Stepwise changes to a minibinder against a DUF2058 domain-containing protein

The target is a DUF2058 domain-containing protein from a Planctomycetota bacterium.

Target sequence: MGNLFDELKKAKLIDKKRAKQLLHEKRIEHSEQGGDTAKDKKLADKAKNFAARQEEEKQQHRSSAQAQKAASRERERRAEIRQLVASRQLGNGAAGSKRWHFRAPSGALPFLPVNDTTSRRLQVGEYAIIRDPAVTWPRYVIIPRDVALKLREVEEGAICWLA

Starting binder sequence: NRELRQLRRLLKFILRFLRKNPGSKNAEEFSREARQLMRAIDELESAIEASGGHASSDERDEINKIAERVFLLLNRIDNDAEEEKSQ

Predicted complex (target, then binder):
């Protein structure tokens, strides 16, 4: 039979902050023994503690709902941009006998085979090299500048080359 | 700083390559740019060391700008060499 306190942590019904607060309240109970005036103050302190806890829970719910909505909008925008990267990336038609060297986020110095047109466009910033966000392994693709600027807004670390 | 050491290593390679190929297209221009970038790296490393070894946000931006110029230079040199082969 596990400790009820530990089971409440597992169910995420209380967090570490609330667990510390419960322990603190136990210590306060040991330190008090008074008359009628102390009983009224104890009841008032408990009411304050309930009101403060209730307000903290309301604020935490508002913050959580706002964060969830923002996360949903971010997921939708990232999905849209990943579709643009997939549809607008250059294929084998950009390849050629030249090499375009760049610095990967890992610090590696890879290159892509490119033709003359692609090389010139990378040089002047009409094309960019990015780490494909649709996969978890390092895949580098060439995309037009306008797609790269959109990707930079949501995932700046994916940009490997943008003049 | 690890990134600046990598960039310096690349610039030393570039300068060595240009010295071995003095008649290559734009060799003097590329050598001048490489030396200018080496000085920029030296100044930036000194500034970072003077402030305790941690690059500030502005100094990280400078590292990125220097890196862009180094890779533009590298790719221009590599492309010129490839064009000479195809003729």
């Amino acid at each position: 039979m596990g400790n009820l306190f530990d089971e409440l942590k597992k169910a995420k019904l209380i967090d570490k902050k609330r667990a510390k607060q419960l322990l603190h309240e136990k210590r306060i109970e040991h330190s008090e023994q008074g008359g009628d005036t102390a009983k009224d103050k104890k009841l008032a302190d408990k009411a304050k503690n309930f009101a403060a806890r209730q307000e903290e829970e309301k604020q935490q719910h508002r913050s959580s709902a706002q964060a969830q909505k923002a996360a949903s909008r971010e997921r939708e925008r990232r999905a849209e941009i990943r579709q643009l990267v997939a549809s607008r990336q250059l294929g084998n038609g950009a390849a050629g006998s030249k090499r375009w060297h760049f610095r990967a986020p890992s610090g590696a110095l890879p290159f892509l085979p490119v033709n003359d047109t692609t090389s010139r466009r990378l040089q002047v910033g009409e094309y960019a090299i990015i780490r494909d966000p649709a996969v978890t392994w390092p895949r580098y693709v060439i995309i037009p500048r306008d797609v790269a600027l959109k990707l930079r807004e949501v995932e700046e670390g994916a940009i490997c080359w943008l003049a | 700083n690890r990134e600046l050491r990598q960039l310096r290593r690349l610039l030393k390679f570039i300068l060595r390559f240009l010295r071995k190929n003095p008649g290559s297209k734009n060799a003097e221009e590329f050598s001048r740019e490489a030396r200018q970038l080496m000085r920029a790296i030296d100044e930036l490393e000194s500034a970072i060391e003077a402030s305790g070894g941690h690059a500030s946000s502005d100094e990280r931006d400078e590292i990125n700008k220097i890196a862009e110029r180094v890779f533009l230079l590298l790719n221009r040199i590599d492309n010129d060499a490839e064009e000479e082969k195809s003729q």

All structures and effects on binding described here are computed predictions, not measurements.

The first step is L10T/R76Q. In the binder's first helix, L10 rests against the target's loop residue L109, while R76, in the third helix, only grazes target Q123. Predicted binding is weaker, so the starting design remains the reference, the best design so far. The variant has no reliable placement on the target. Threonine may offer L109 too little hydrophobic surface, though the two swaps cannot be separated.

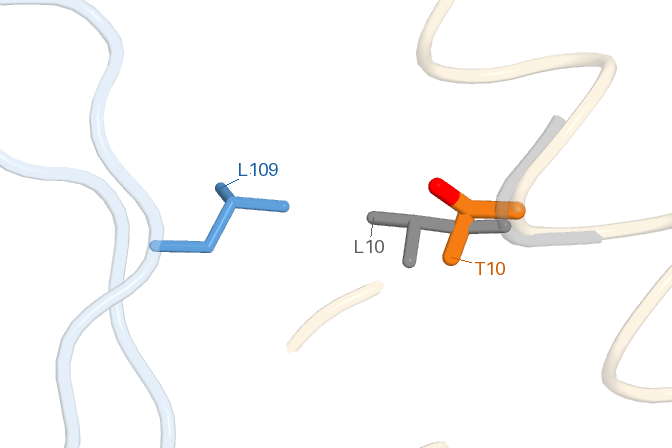
L10T beside target L109, with the old side chain gray, the new one orange and target residues blue. Dashes in these pictures mark polar contacts in a single prediction; some don't hold up in repeat predictions, and the text doesn't count them.

F71Y/L72I/L74V alters the middle of the third helix. Binder F71 lies against target H101, F102, R103, L109 and W161; L72 touches W100, Q123 and W161; and L74 touches H101. The variant ranks far lower and is dropped. Its binding geometry is uncertain. Isoleucine and valine branch close to the backbone and suit a helix less well than leucine, and tyrosine adds a hydroxyl to a packed site, so any of the three could contribute.

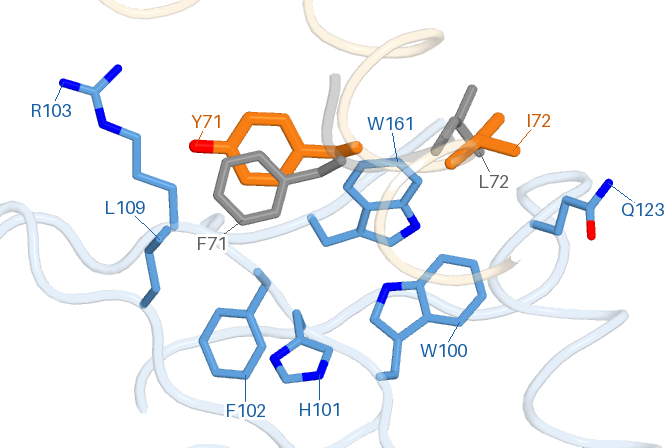
F71Y and L72I with target W100, H101, F102, R103, L109, Q123 and W161.

N64Q/N79D/E83Q changes polar residues along the same helix. Binder N64 brushes target R103, N79 packs against K98 and hydrogen-bonds to S119, and E83 forms a salt bridge with K98. This design is expected to be a weaker binder, and the reference stays. Q64 still only brushes R103. D79 takes over the salt bridge to K98 but loses the bond to S119, and Q83 makes no lasting contact. Moving the negative charge apparently does not repay what is lost.

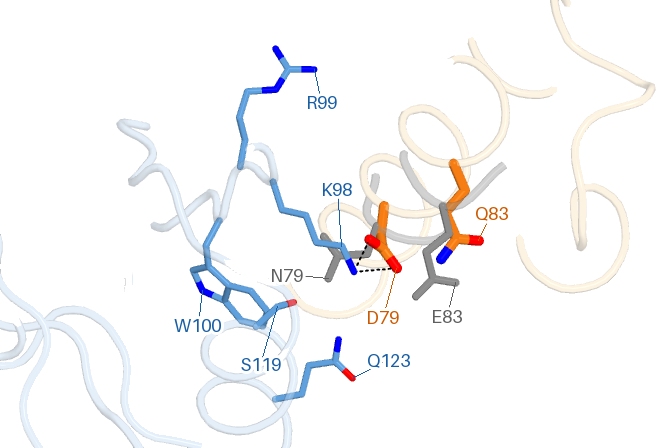
N79D and E83Q with target K98, R99, W100, S119 and Q123.

In L74S/N75S, both binder positions face a strand of the target. L74 leans on H101, while N75 packs against W100 and H101 and hydrogen-bonds to the H101 backbone. Predicted binding is much weaker, and neither swap is kept. No trustworthy complex emerges. Serine is probably too short to replace the leucine's packing or to reach the backbone as asparagine does.

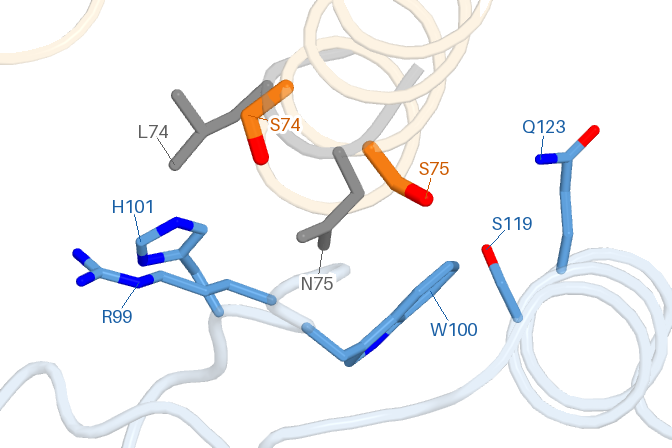
L74S and N75S with target R99, W100, H101, S119 and Q123.

D78Y/E82K replaces two acidic binder residues at the rim. D78 has slight contact with target R99 and H101, and E82 with S97 and K98. The ranking is essentially unchanged, so the reference stands. Y78 packs against R99 and H101 and hydrogen-bonds to R99, while K82 merely skims S97. Losing two negative charges beside basic target residues may offset the added contacts.

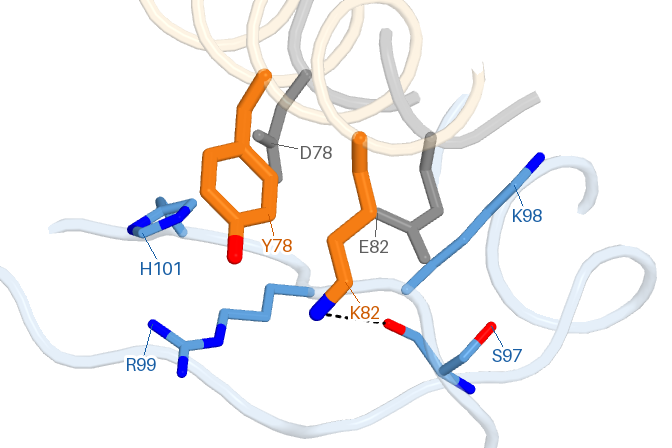
D78Y and E82K with target S97, K98, R99 and H101.

Next is E68R/L74Q. Binder E68 sits against target W161, and L74 against H101. The pair ranks far below the reference and is set aside. With no dependable model of the complex, either the charge reversal at 68 or the polar replacement for L74 could be responsible.

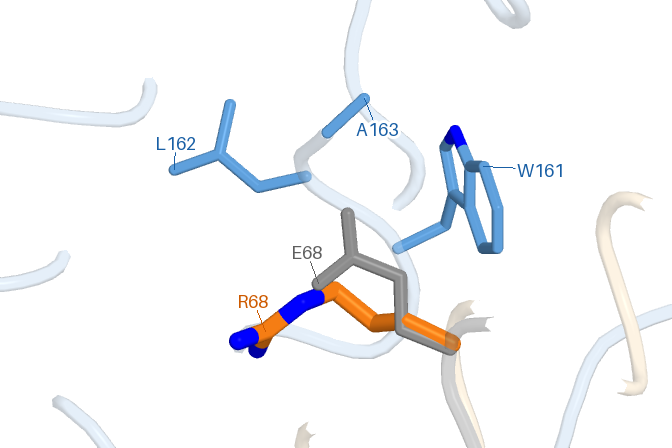
E68R with target W161, L162 and A163.

L72W/D78E enlarges two binder side chains: L72, which touches target W100, Q123 and W161, and D78, at the fringe of R99 and H101. A much weaker binder is expected, and the swaps are discarded. The variant cannot be placed with confidence. A plausible reading is that a bulky indole does not fit where leucine meets the two target tryptophans.

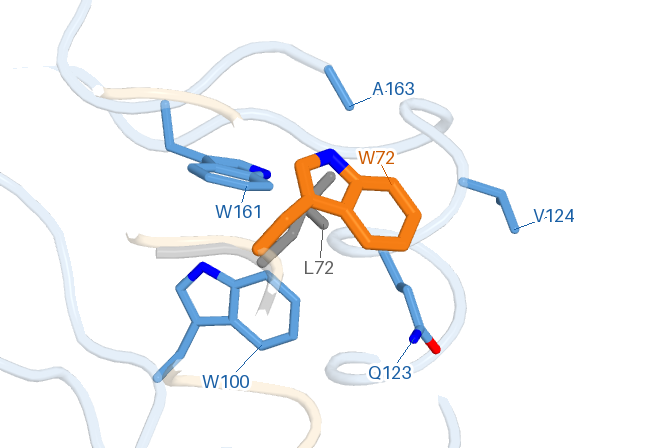
L72W with target W100, Q123, V124, W161 and A163.

L10N/L72F changes the binder leucine on target L109 and the one against W100, Q123 and W161. Predicted binding is far weaker, leaving the reference as it is. Again there is no credible bound arrangement. Phenylalanine may be the wrong shape for position 72, and polar asparagine is a poor partner for L109.

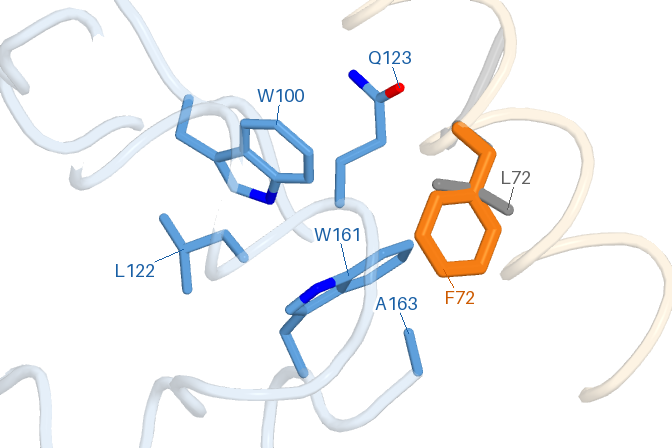
L72F with target W100, L122, Q123, W161 and A163.

Q6F/L44A involves the first two helices. Binder Q6 just reaches target G107, and L44, in the second helix, has no persistent contact with the target. This variant ranks higher and becomes the reference. F6 packs against target R103 and L109, while binder L10 loses its contact with L109 and A44 stays out of the interface. The ring probably helps by covering the leucine and the flat face of the arginine, although an indirect effect of L44A is possible.

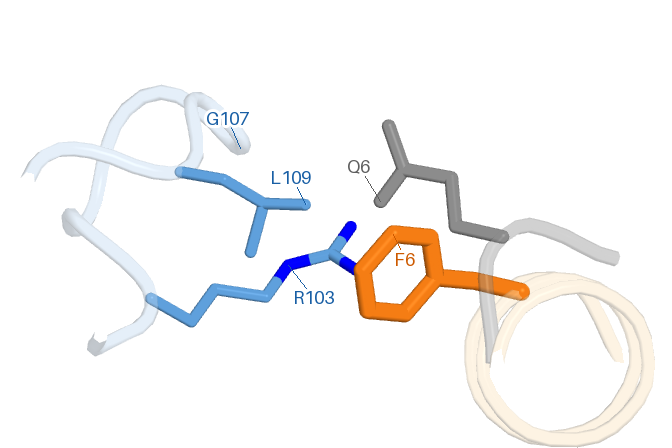
Q6F with target R103, G107 and L109.

L72Y/D78S/E82Q returns to the third helix. Binder L72 still meets target W100, Q123 and W161, D78 now packs against and hydrogen-bonds to H101, and E82 grazes S97 and K98. The design ranks much lower and is not carried forward. Its position on the target is unresolved. All three aromatics tried at 72 have now appeared in much poorer variants, which suggests a shape constraint, though shortening D78 may also cost its hold on H101.

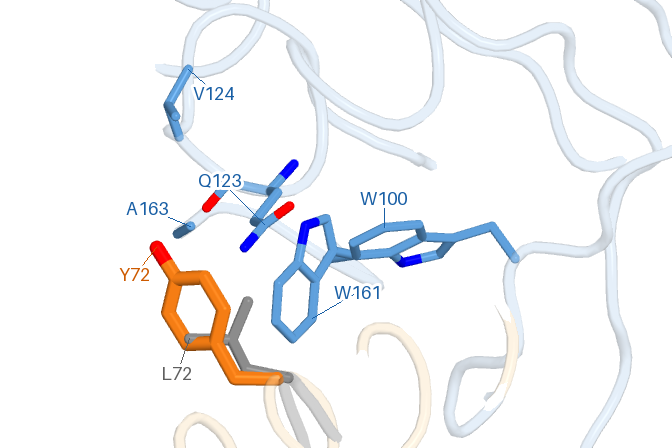
L72Y with target W100, Q123, V124, W161 and A163.

L72Q/L74V/R76E replaces the binder leucine on target W100, Q123 and W161, the leucine on H101, and the arginine that skims Q123. Predicted binding is again much weaker, and the reference holds. No convincing complex is found. Glutamine is close to leucine in size, so position 72 may need hydrophobicity as well as fit, but the accompanying swaps cloud that inference.

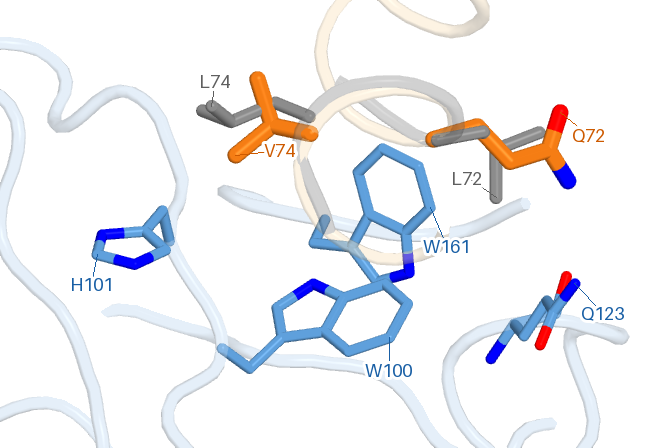
L72Q and L74V with target W100, H101, Q123 and W161.

In E3D/E68R/E82M, binder E3, in the first helix, starts with a salt bridge to target R103. E68 lies against W161 and A163, and E82 brushes S97 and K98. Predicted binding is stronger, and all three swaps enter the reference. The binder shifts on the target: D3 keeps the salt bridge, R68 packs against W161, and M82 lightly touches S97 and R99. Arginine can pair favorably with a tryptophan ring, but no single swap can be credited. Since R68 is tolerated here, L74Q becomes the likelier cause of the earlier E68R/L74Q result, although the background differs.

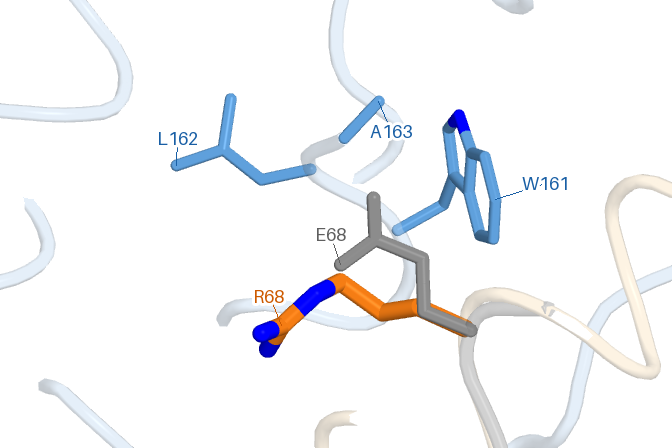
E68R with target W161, L162 and A163.

R68L/N75E changes the binder arginine on target W161 and the asparagine that packs against W100 and H101 and bonds to the H101 backbone. The variant is expected to bind far more weakly and is dropped. It has no reliable bound position. Unlike asparagine, glutamate has no side-chain hydrogen-bond donor, and it brings a charge into a packed site. That may explain the loss, though R68L could share in it.

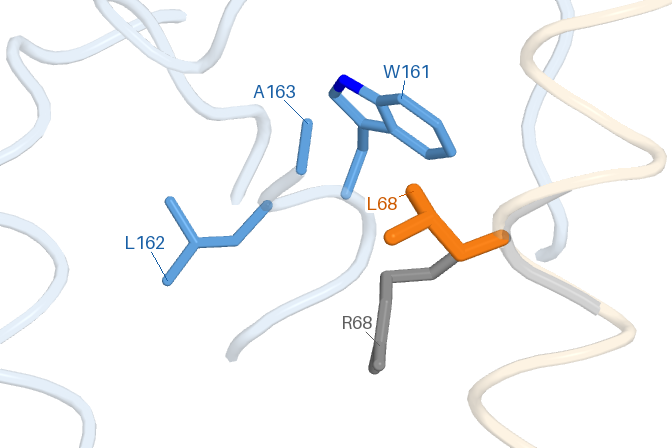
R68L with target W161, L162 and A163.

R2P/F71L pairs a swap at binder R2, which has no lasting target contact, with one at F71, which touches target H101, F102, R103, L109 and W161. The result ranks higher and is the new reference. Of those partners L71 keeps only W161, P2 makes no steady contact, and binder L10 regains target L109. The contacts do not readily explain the gain. The smaller side chain may let the helices settle better, or proline may favor the start of the first helix.

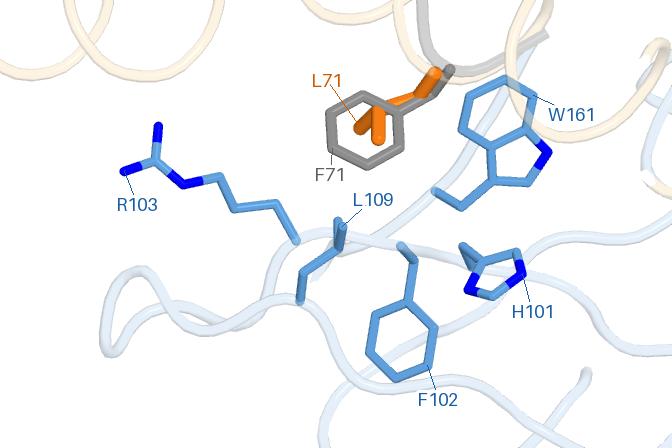
F71L with target H101, F102, R103, L109 and W161.

F6A/E83D shortens binder F6, which covers target R103 and L109, and E83, the salt-bridge partner of K98. Predicted binding is far weaker, so both swaps are rejected. A6 no longer holds any target contact, which supports a role for the ring. D83 keeps the salt bridge but lies near the target's D116, and repulsion between them may add to the loss.

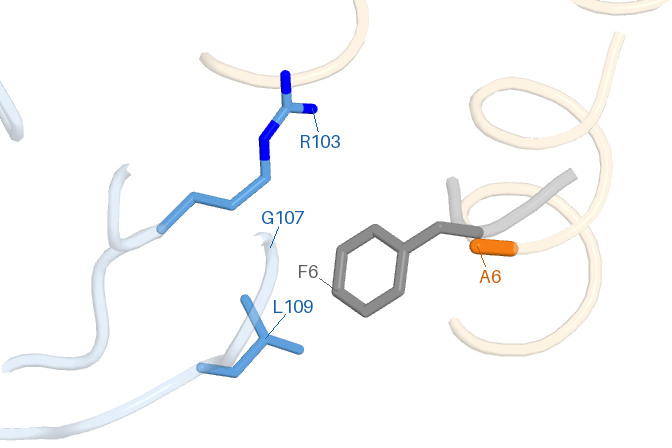
F6A with target R103, G107 and L109.

S51R/N79H changes binder S51, a second-helix residue with no steady target contact, and N79, which now only grazes target K98 and S119. It ranks about level with the reference, which is retained. R51 gains no stable contact. H79 packs against K98 and W100 and hydrogen-bonds to the R99 backbone, and binder D78 gains packing on H101, but F6 loses L109. These gains and losses may cancel.

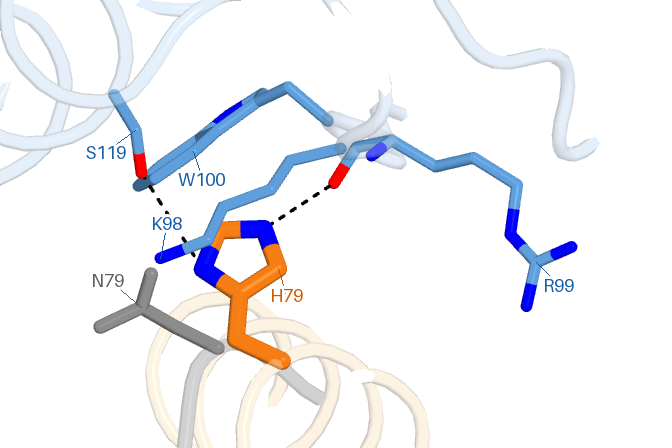
N79H with target K98, R99, W100 and S119.

The best design overall carries R2P/E3D/Q6F/L44A/E68R/F71L/E82M. It ranks far higher than the start, and its interface is predicted with confidence.

Final binder sequence: NPDLRFLRRLLKFILRFLRKNPGSKNAEEFSREARQLMRAIDEAESAIEASGGHASSDERDEINKIARRVLLLLNRIDNDAMEEKSQ

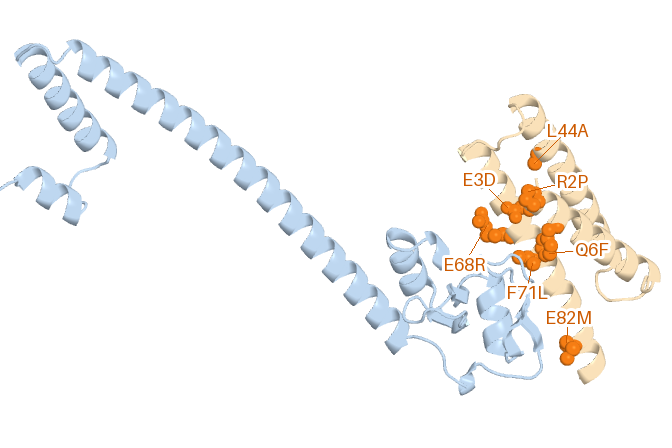
The final complex, with the target pale blue, the binder pale orange and side chains that differ from the start as orange spheres.

For this target, the predictions favor a helix laid against the K98 to H101 strand and W161. Binder L72 meets target W100, Q123 and W161, L74 covers H101, and N75 packs against W100 and H101 while bonding to the H101 backbone. Every variant that changes one of these three ranks far lower, though always with other swaps present. Leucine suffices at binder position 71, against W161. From the first helix, the predictions favor an aromatic ring at 6 over target R103 and L109, with leucine at 10 alongside.

Around this core, acidic binder residues meet basic target residues: D3 with R103, E83 with K98, and D78 with R99, while D78 also hydrogen-bonds to H101. Binder M82 adds packing against target K98. The predictions argue against aromatic, beta-branched or polar replacements at 72, smaller or polar residues at 74, losing the amide at 75 or the ring at 6, and neutralizing or shortening E83. Extra contacts from larger residues at 78 or 79 bring no clear predicted benefit in the combinations tried.